Client: An arginine on one of the target's helices lies among several binder side chains. The target is a putative PIN family toxin component of a toxin-antitoxin system, from an Elusimicrobiota bacterium.

Target sequence: MVKQYKIVIDTNVWISAVRSRGICRDIIRLCIMRHKIFSCEFIVNEIREKLIKKFKVKEKTVELLCEYITKVAIITKYNLDSLPNICKDKDDNHILACCLKAEADWLITGDYELLELKEYKKTKIASPREFLNRLLKQK

Starting 66-residue minibinder: MSIKEEKKELKKLFKKVKKKTKLSKQEKLLLKFYYILYIFAKGGDLDEDSKKNYKNIKKIYKKIKN

Predicted structure:
């Protein structure tokens, strides 16, 4: 019996997936077909800003991706006045709030600070490679 | 996933559209994802199979964008 997970995908995992072939792209394809993707406005806005400002992607192209993410993912809304105070980077605390509100099983991220936590409440935190490896071993 | 496996996945989806078999919600979302990926790749030197896939996805995307 294959369990359907609730998965939050971090900003840079989305960006890596659209920029090149690799594990990030493979994970997003898997999640689209087999799992429930959760996200939040913070992550979508961070993707938009990084793609436009850092990677110089055309705004029309970036908006297509952002619209797609809001259709493929369930967008959570968490209370800004009660963010976790776990991470030094305040932006990472938004991601943890998203995970908590979504009741996510997994957070997939390359962020070292988040990965060092290993888990937050019920959410397991894994790199793209760690997540894919764990799924392969659950046969 | 290799380029070969990606093309196999797309070919299965295109075959369903040709046969007028209904695509699942997940299959529609996957086709939309591939459309976005081809747009992000920019119109560079795509091989002939990729150019053909892009044209097909673009037509299908317009039908399923809602």
């Amino acid at each position: 019996m294959v369990k359907q997970y609730k998965i939050v995908i971090d900003t840079n995992v989305w960006i890596s997936a659209v920029r090149s072939r690799g594990i990030c792209r493979d994970i997003i394809r898997l999640c689209i077909m087999r799992h429930k993707i959760f996200s939040c406005e913070f992550i979508v806005n961070e993707i938009r800003e990084k793609l436009i400002k850092k990677f110089k992607v055309k705004e029309k192209t970036v908006e297509l991706l952002c619209e797609y993410i809001t259709k493929v993912a369930i967008i959570t809304k968490y209370n800004l006045d009660s963010l976790p105070n776990i991470c030094k980077d305040k932006d990472d605390n938004h991601i943890l709030a998203c995970c908590l509100k979504a009741e996510a099983d997994w957070l997939i991220t390359g962020d070292y600070e988040l990965l060092e936590l290993k888990e937050y409440k019920k959410t397991k935190i894994a790199s793209p490679r760690e997540f894919l490896n764990r799924l392969l071993k659950q046969k | 996933m290799s380029i070969k496996e990606e093309k196999k996945e797309l070919k299965k989806l295109f075959k369903k559209v040709k046969k007028k078999t209904k695509l699942s919600k997940q299959e529609k979302l996957l086709l939309k994802f591939y459309y976005i990926l081809y747009i992000f790749a920019k119109g560079g030197d795509l091989d002939e199979d990729s150019k053909k896939n892009y044209k097909n996805i673009k037509k299908i995307y317009k039908k399923i964008k809602n």

Consultant: That is target Arg29. All structures and binding outcomes here are computed, not measured. Each trial alters the parent, the best binder so far.

Client: Binder Ile3 touches target Arg21, Glu9 pairs with target Arg29, and Ile39 meets target Thr61. Would you expect isoleucine 3 to valine, glutamate 9 to glutamine and isoleucine 39 to valine to loosen the hold?

Consultant: No, the predicted hold tightens, making this the parent. Gln9 gives up the salt bridge, but binder Glu6 gains one with target Arg25, and binder Tyr35, Ile36 and Val39 reach target Leu64. Broader nonpolar contact may help, though no single replacement can claim credit.

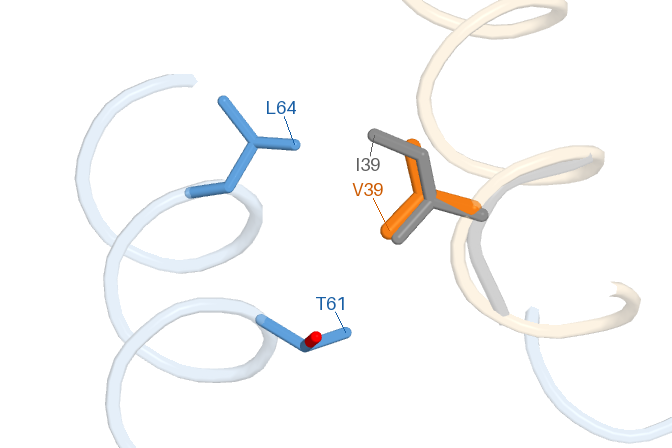
Isoleucine 39 to valine beside target Thr61 and Leu64, with old side chains gray, new ones orange and target residues blue. In every panel, a dashed line is a polar contact in that particular model; the description keeps to bonds found in a majority of the models.

Client: On the binder's second helix, Tyr35 touches target Leu64, and Leu37 target Val18 and Arg25. With tyrosine 35 to phenylalanine and leucine 37 to lysine, should we expect improvement?

Consultant: No, expect a steep decline. Phe35 keeps its contact, but Lys37 loses target Val18 and probably repels the positive Arg25.

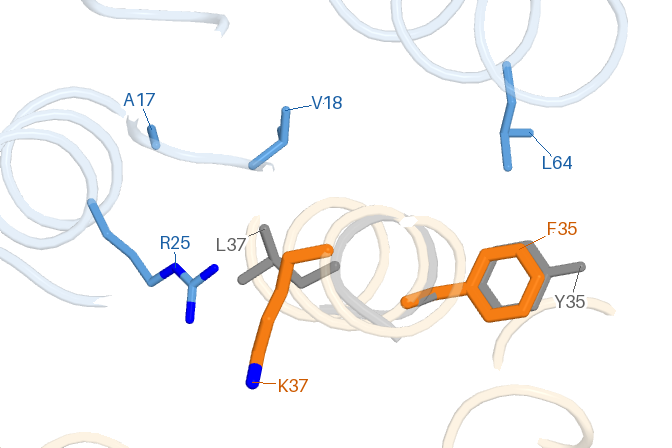
Leucine 37 to lysine and tyrosine 35 to phenylalanine, with target Val18, Arg25 and Leu64.

Client: Binder Glu27 grazes target Met33, while Phe40 nestles among target Val18, Leu51, Val57, Thr61 and Leu65. Do glutamate 27 to lysine and phenylalanine 40 to serine reduce affinity?

Consultant: Yes, predicted affinity falls. Lys27 stays peripheral, and little Ser40 only skims target Val18 and Thr61, likely leaving that greasy pocket unfilled.

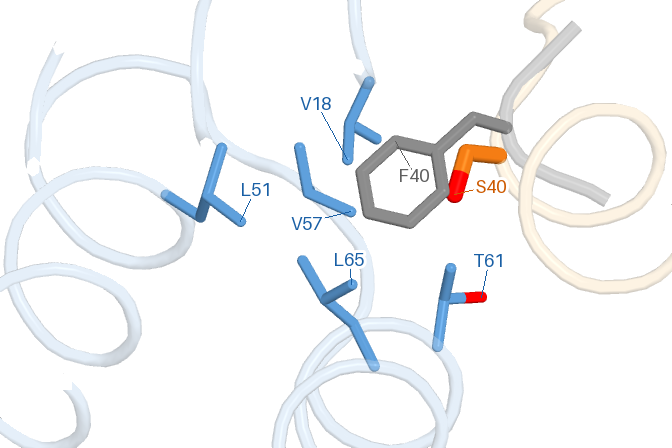
Phenylalanine 40 to serine, with target Val18, Leu51, Val57, Thr61 and Leu65.

Client: Binder Glu6 pairs with target Arg21, Arg25 and Arg29, Tyr34 rests on that last arginine, and Phe40 fills the pocket. How's binding affected by glutamate 6 to lysine, tyrosine 34 to isoleucine and phenylalanine 40 to leucine?

Consultant: Very negatively, in the prediction, and the binder shifts. Lys6 pairs with target Asp26 instead, Ile34 loses contact, and Leu40 reaches only target Val18 and Thr61. Any of these could contribute.

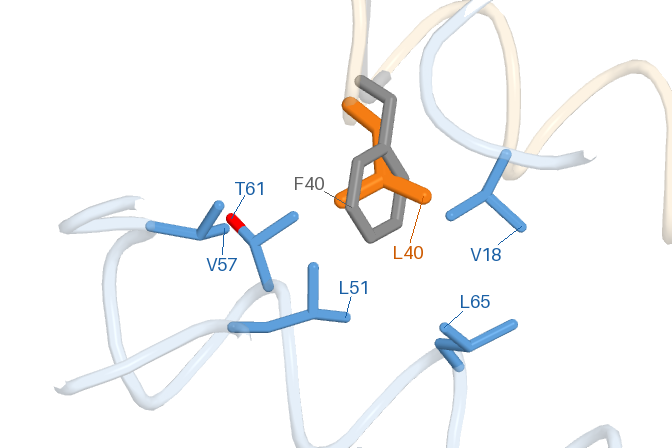
Phenylalanine 40 to leucine, with target Val18, Leu51, Val57, Thr61 and Leu65.

Client: Binder Lys32 touches target Tyr68; Phe33 touches target Ile28, Arg29, Ile32 and Tyr68; Leu37 covers target Val18 and Arg25. Would lysine 32 to tryptophan, phenylalanine 33 to leucine and leucine 37 to serine loosen the hold?

Consultant: Yes, it is predicted to loosen. Trp32 adds target Lys71, but Leu33 keeps only target Ile28 and Tyr68, and Ser37 hardly reaches anything. The smaller side chains probably leave gaps.

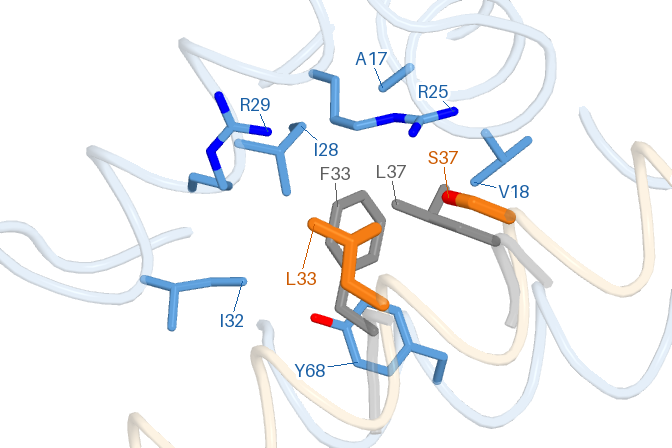
Phenylalanine 33 to leucine and leucine 37 to serine, with target Val18, Arg25, Ile28, Arg29, Ile32 and Tyr68.

Client: Binder Tyr34 lies against target Arg29, and Lys42 has no lasting contact. Should tyrosine 34 to phenylalanine and lysine 42 to alanine improve the binder?

Consultant: Yes, improvement is expected, and this becomes the parent. Phe34 stays on target Arg29, which trades its salt bridge with binder Glu6 for a hydrogen bond with Gln9. Binder Leu30 gains target Ile32, while Ala42 touches nothing. The hydroxyl seems dispensable, but either replacement could be responsible.

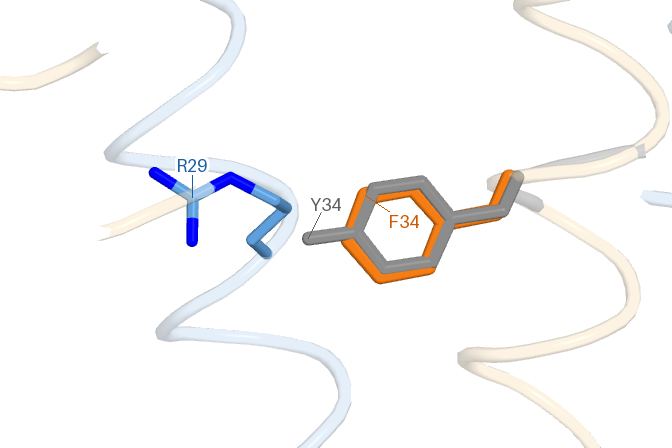
Tyrosine 34 to phenylalanine beside target Arg29.

Client: Binder Leu30 contacts target Arg29, Ile32 and Met33, Phe33 the patch around target Ile28, and Phe40 the pocket. Do leucine 30 to methionine, phenylalanine 33 to alanine and phenylalanine 40 to tryptophan reduce affinity?

Consultant: Yes, predicted affinity drops sharply, and no reliable binding arrangement emerges. Removing one ring while enlarging another may spoil the fit.

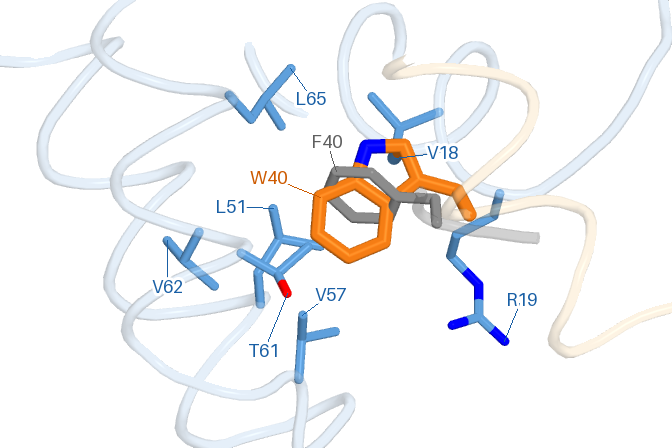
Phenylalanine 40 to tryptophan, with target Val18, Leu51, Val57 and Leu65.

Client: Binder Glu5 skims target Arg29, Glu6 pairs with target Arg21 and Arg25, and Leu29 touches target Val72 and hydrogen-bonds through backbone to Tyr68. How's binding affected by glutamate 5 to leucine, glutamate 6 to arginine and leucine 29 to glycine?

Consultant: Negatively, as modelled. Leu5 changes little, Arg6 faces the like charge of target Arg25, and Gly29 keeps the hydrogen bond but loses target Val72. Repulsion and lost packing are both plausible causes.

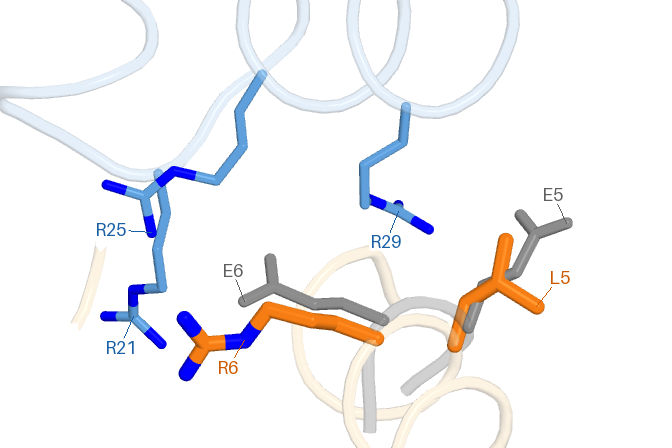
Glutamate 6 to arginine and glutamate 5 to leucine, with target Arg21, Arg25 and Arg29.

Client: Binder Glu27 brushes target Met33, while Phe33 and Phe40 occupy their nonpolar sites. Would glutamate 27 to tyrosine, phenylalanine 33 to glycine and phenylalanine 40 to tyrosine loosen the hold?

Consultant: Yes, the predicted hold is far looser, with no dependable placement. Glycine removes a ring and may destabilize the helix, and the pocket may resist a hydroxyl.

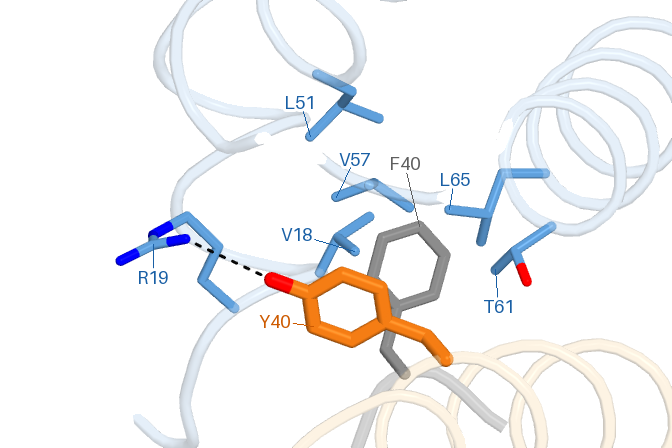
Phenylalanine 40 to tyrosine, with target Val18, Leu51, Val57 and Leu65.

Client: Binder Ser2 grazes target Gly22, Asp26 and Arg29, Phe34 leans on that arginine, and Phe40 sits in the pocket. Should serine 2 to proline, phenylalanine 34 to methionine and phenylalanine 40 to lysine bring improvement?

Consultant: No, expect a large decline. The binder moves, Pro2 loses contact, and Met34 retains target Arg29. Lys40 merely brushes target Thr61, probably because burying a charge is costly.

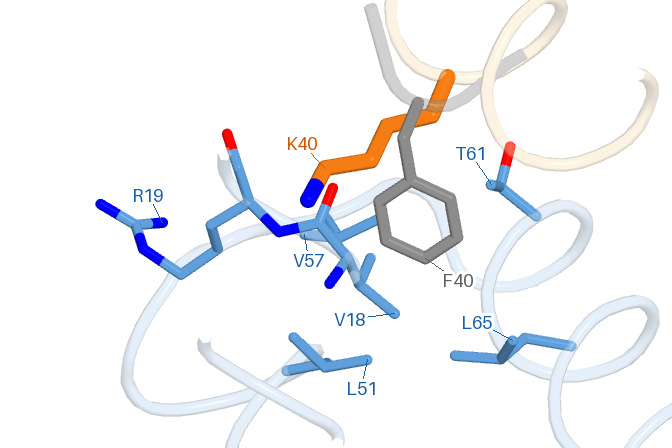
Phenylalanine 40 to lysine, with target Val18, Leu51, Val57, Thr61 and Leu65.

Client: Binder Glu5 skims target Arg29, Gln9 hydrogen-bonds to it, and Phe40 holds the pocket. Do glutamate 5 to arginine, glutamine 9 to leucine and phenylalanine 40 to alanine reduce affinity?

Consultant: Yes, greatly, by prediction. Arg5 pairs with target Asp26 but approaches the positive Arg29, which Leu9 touches without a hydrogen bond. Ala40 nearly empties the pocket, a likely penalty.

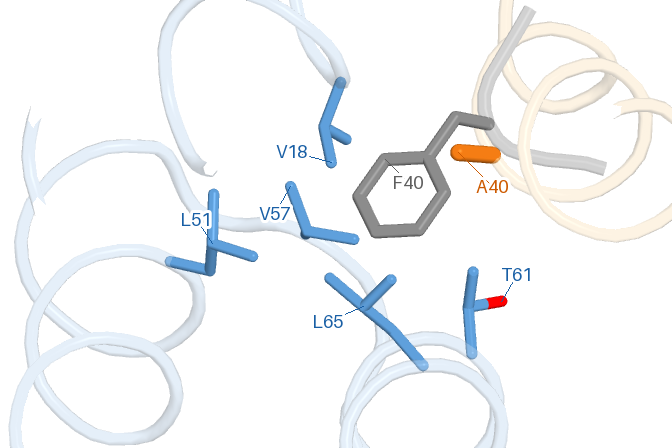
Phenylalanine 40 to alanine, with target Val18, Leu51, Val57, Thr61 and Leu65.

Client: Binder Lys32 meets target Tyr68, Ile36 target Leu64, Leu65 and Tyr68, and Leu37 target Val18 and Arg25. How's binding affected by lysine 32 to arginine, isoleucine 36 to tyrosine and leucine 37 to phenylalanine?

Consultant: The predicted effect is strongly negative. Arg32 nears the positive target Lys71, and Tyr36 loses target Leu65. Although Phe37 adds target Ala17, the two rings may be too bulky.

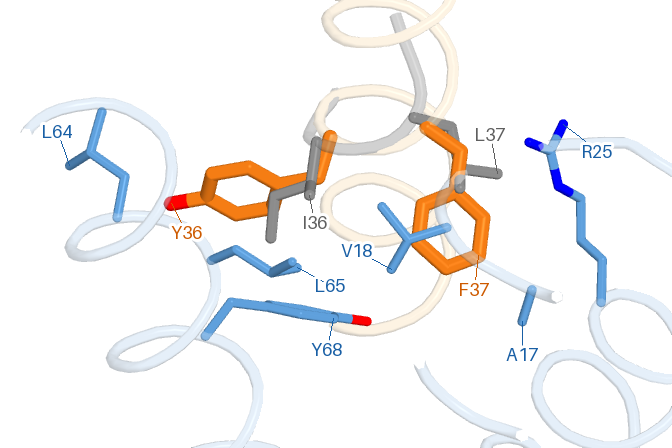
Leucine 37 to phenylalanine and isoleucine 36 to tyrosine, with target Ala17, Val18, Leu65 and Tyr68.

Client: Binder Ser2 skirts target Asp26, Glu6 pairs with target Arg21 and Arg25, and Phe34 contacts target Arg29. Would serine 2 to proline, glutamate 6 to alanine and phenylalanine 34 to threonine loosen the hold?

Consultant: Yes, it loosens greatly in the model. Pro2 and Ala6 settle on target Leu30, Pro2 also reaching target Leu132, Leu135 and Leu136, while Thr34 loses contact. The new packing apparently cannot replace the arginine contacts.

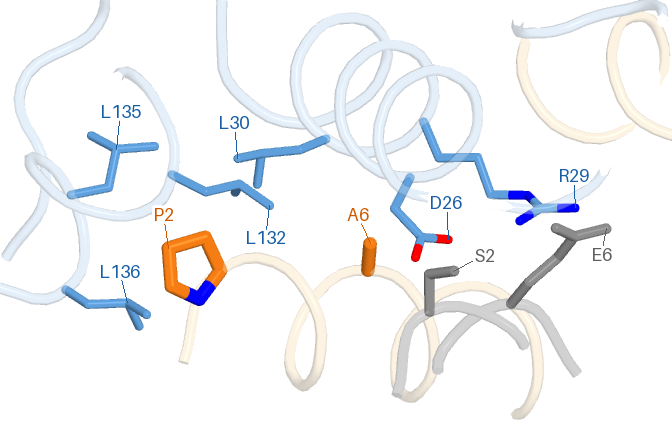
Glutamate 6 to alanine and serine 2 to proline, with the old binder overlaid on the new pose, near target Arg29, Leu30 and Leu132.

Client: Binder Glu6 bridges target Arg21 and Arg25, Leu30 touches target Arg29, Ile32 and Met33, and Leu37 target Val18 and Arg25. Should glutamate 6 to aspartate, leucine 30 to isoleucine and leucine 37 to methionine help?

Consultant: No, expect a severe decline. Ile30 keeps its neighbors, but the shorter Asp6 pairs only with target Arg29, and Met37 loses target Val18. Reach and shape seem to matter alongside chemistry.

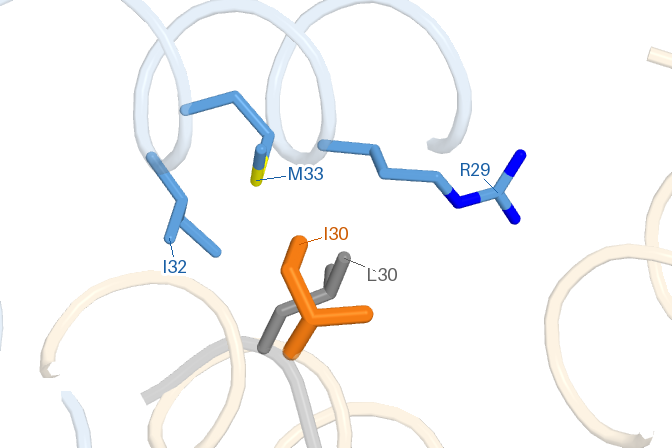
Leucine 30 to isoleucine, with target Arg29, Ile32 and Met33.

Client: Binder Glu6 has those same salt bridges, and Lys65, on its third helix, has no stable contact. Do glutamate 6 to glutamine and lysine 65 to valine reduce affinity?

Consultant: Yes, computed affinity falls steeply. Neutral Gln6 only grazes target Arg25, Asp26 and Arg29. Since Val65 also stays clear of the target, the lost charge is the likelier cause.

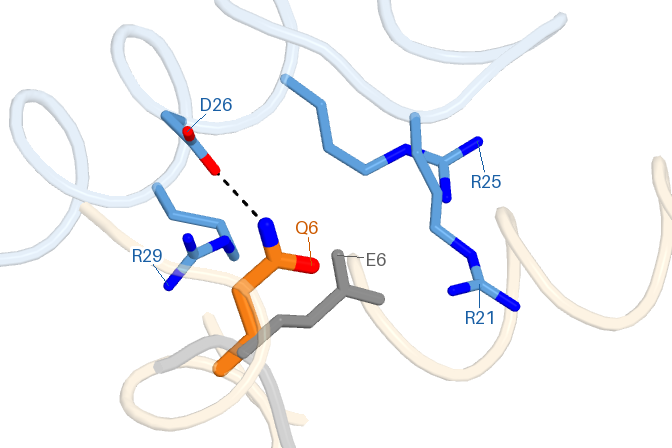
Glutamate 6 to glutamine, with target Arg21, Arg25, Asp26 and Arg29.

Client: Binder Lys32 rests on target Tyr68, while Gly44 and Ser50 lack steady contacts. How's binding affected by lysine 32 to isoleucine, glycine 44 to glutamine and serine 50 to aspartate?

Consultant: Positively, in the prediction, so this becomes the parent. Ile32 keeps target Tyr68, Gln44 makes no contact, and Asp50 pairs with target Arg21 from the third helix. That salt bridge and a nonpolar partner for the ring may both help.

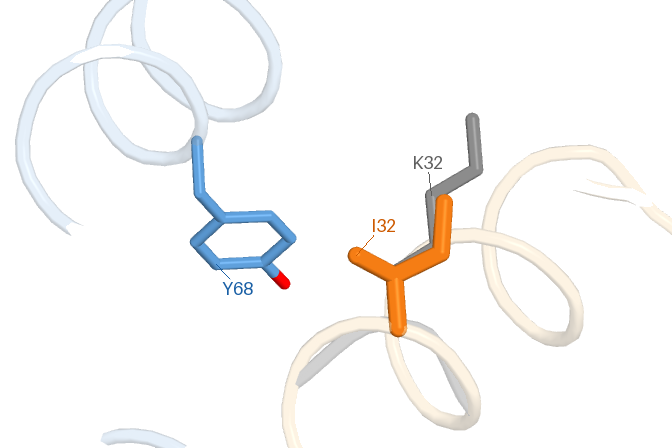
Lysine 32 to isoleucine beside target Tyr68.

Client: Binder Glu6 still bridges target Arg21 and Arg25, Gln26 touches target Met33, and Leu30 target Arg29, Ile32 and Met33. Would glutamate 6 to glutamine, glutamine 26 to asparagine and leucine 30 to aspartate loosen the hold?

Consultant: Yes, a large loosening is predicted. Asn26 hydrogen-bonds to the backbone of target Met33, and Asp30 pairs with target Arg29 but loses target Ile32. These gains apparently cannot offset the lost packing and binder Gln6's missing salt bridges.

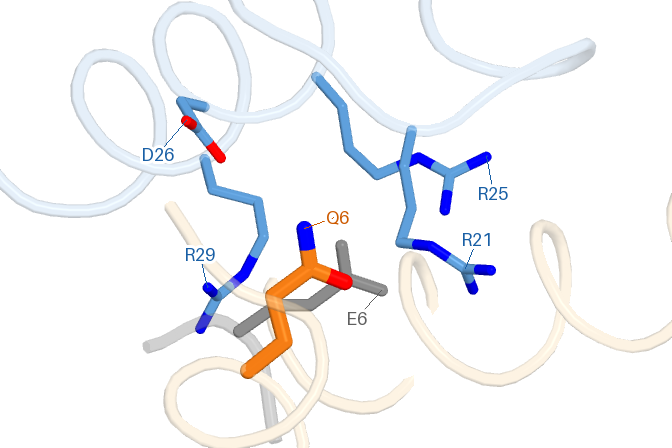
Glutamate 6 to glutamine, with target Arg21, Arg25, Asp26 and Arg29.

Client: Binder Val3 touches target Arg21, Glu27 grazes target Met33, and Phe33 spans target Ile28, Arg29, Ile32 and Tyr68. Should valine 3 to tyrosine, glutamate 27 to tryptophan and phenylalanine 33 to isoleucine improve things?

Consultant: No, expect a major decline, with no trustworthy docking. Branched isoleucine may substitute poorly for the flat ring, though there are no reliable contacts to show it.

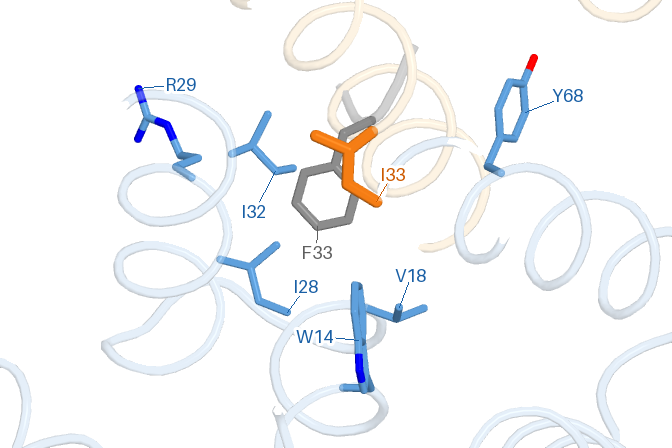
Phenylalanine 33 to isoleucine, with target Ile28, Arg29, Ile32 and Tyr68.

Client: Which design comes out best?

Consultant: The parent from trial 16, which also carries the replacements from trials 1 and 6. Its modelled interface is confident, and its predicted binding is far better than the starting design's.

Final sequence: MSVKEEKKQLKKLFKKVKKKTKLSKQEKLLLIFFYILYVFAAGQDLDEDDKKNYKNIKKIYKKIKN

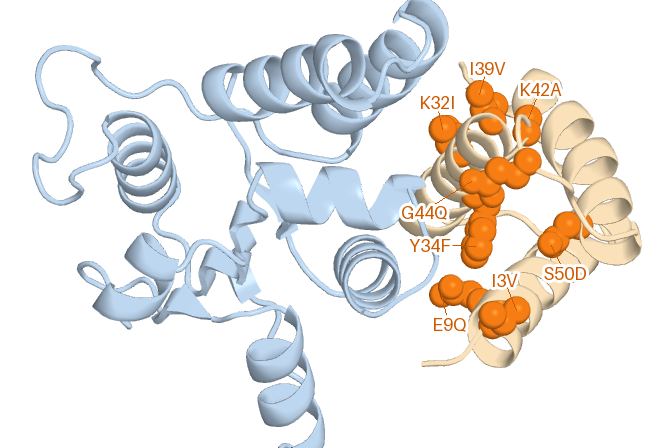
The final complex, target pale blue and binder pale orange, with side chains that differ from the start as orange spheres.

Client: What does this target want from a binder?

Consultant: The predictions favor a nonpolar face on the binder's second helix: Phe40 in the pocket around target Val18 and Leu65, and Phe33 between target Ile28 and Tyr68, supported by aliphatic Leu29, Leu30, Ile36 and Leu37. They also favor binder Phe34 against target Arg29, Ile32 against target Tyr68, and Val39 by target Leu64. The target's arginines suit acids, with binder Glu6 reaching Arg21 and Arg25, and binder Asp50 reaching Arg21.

They disfavor replacing binder Phe33 or Phe40, neutralizing or shortening Glu6, putting positive charge at binder positions 6 or 37, and crowding 36 and 37 with rings. Because the replacements came in groups, each of these preferences remains an inference.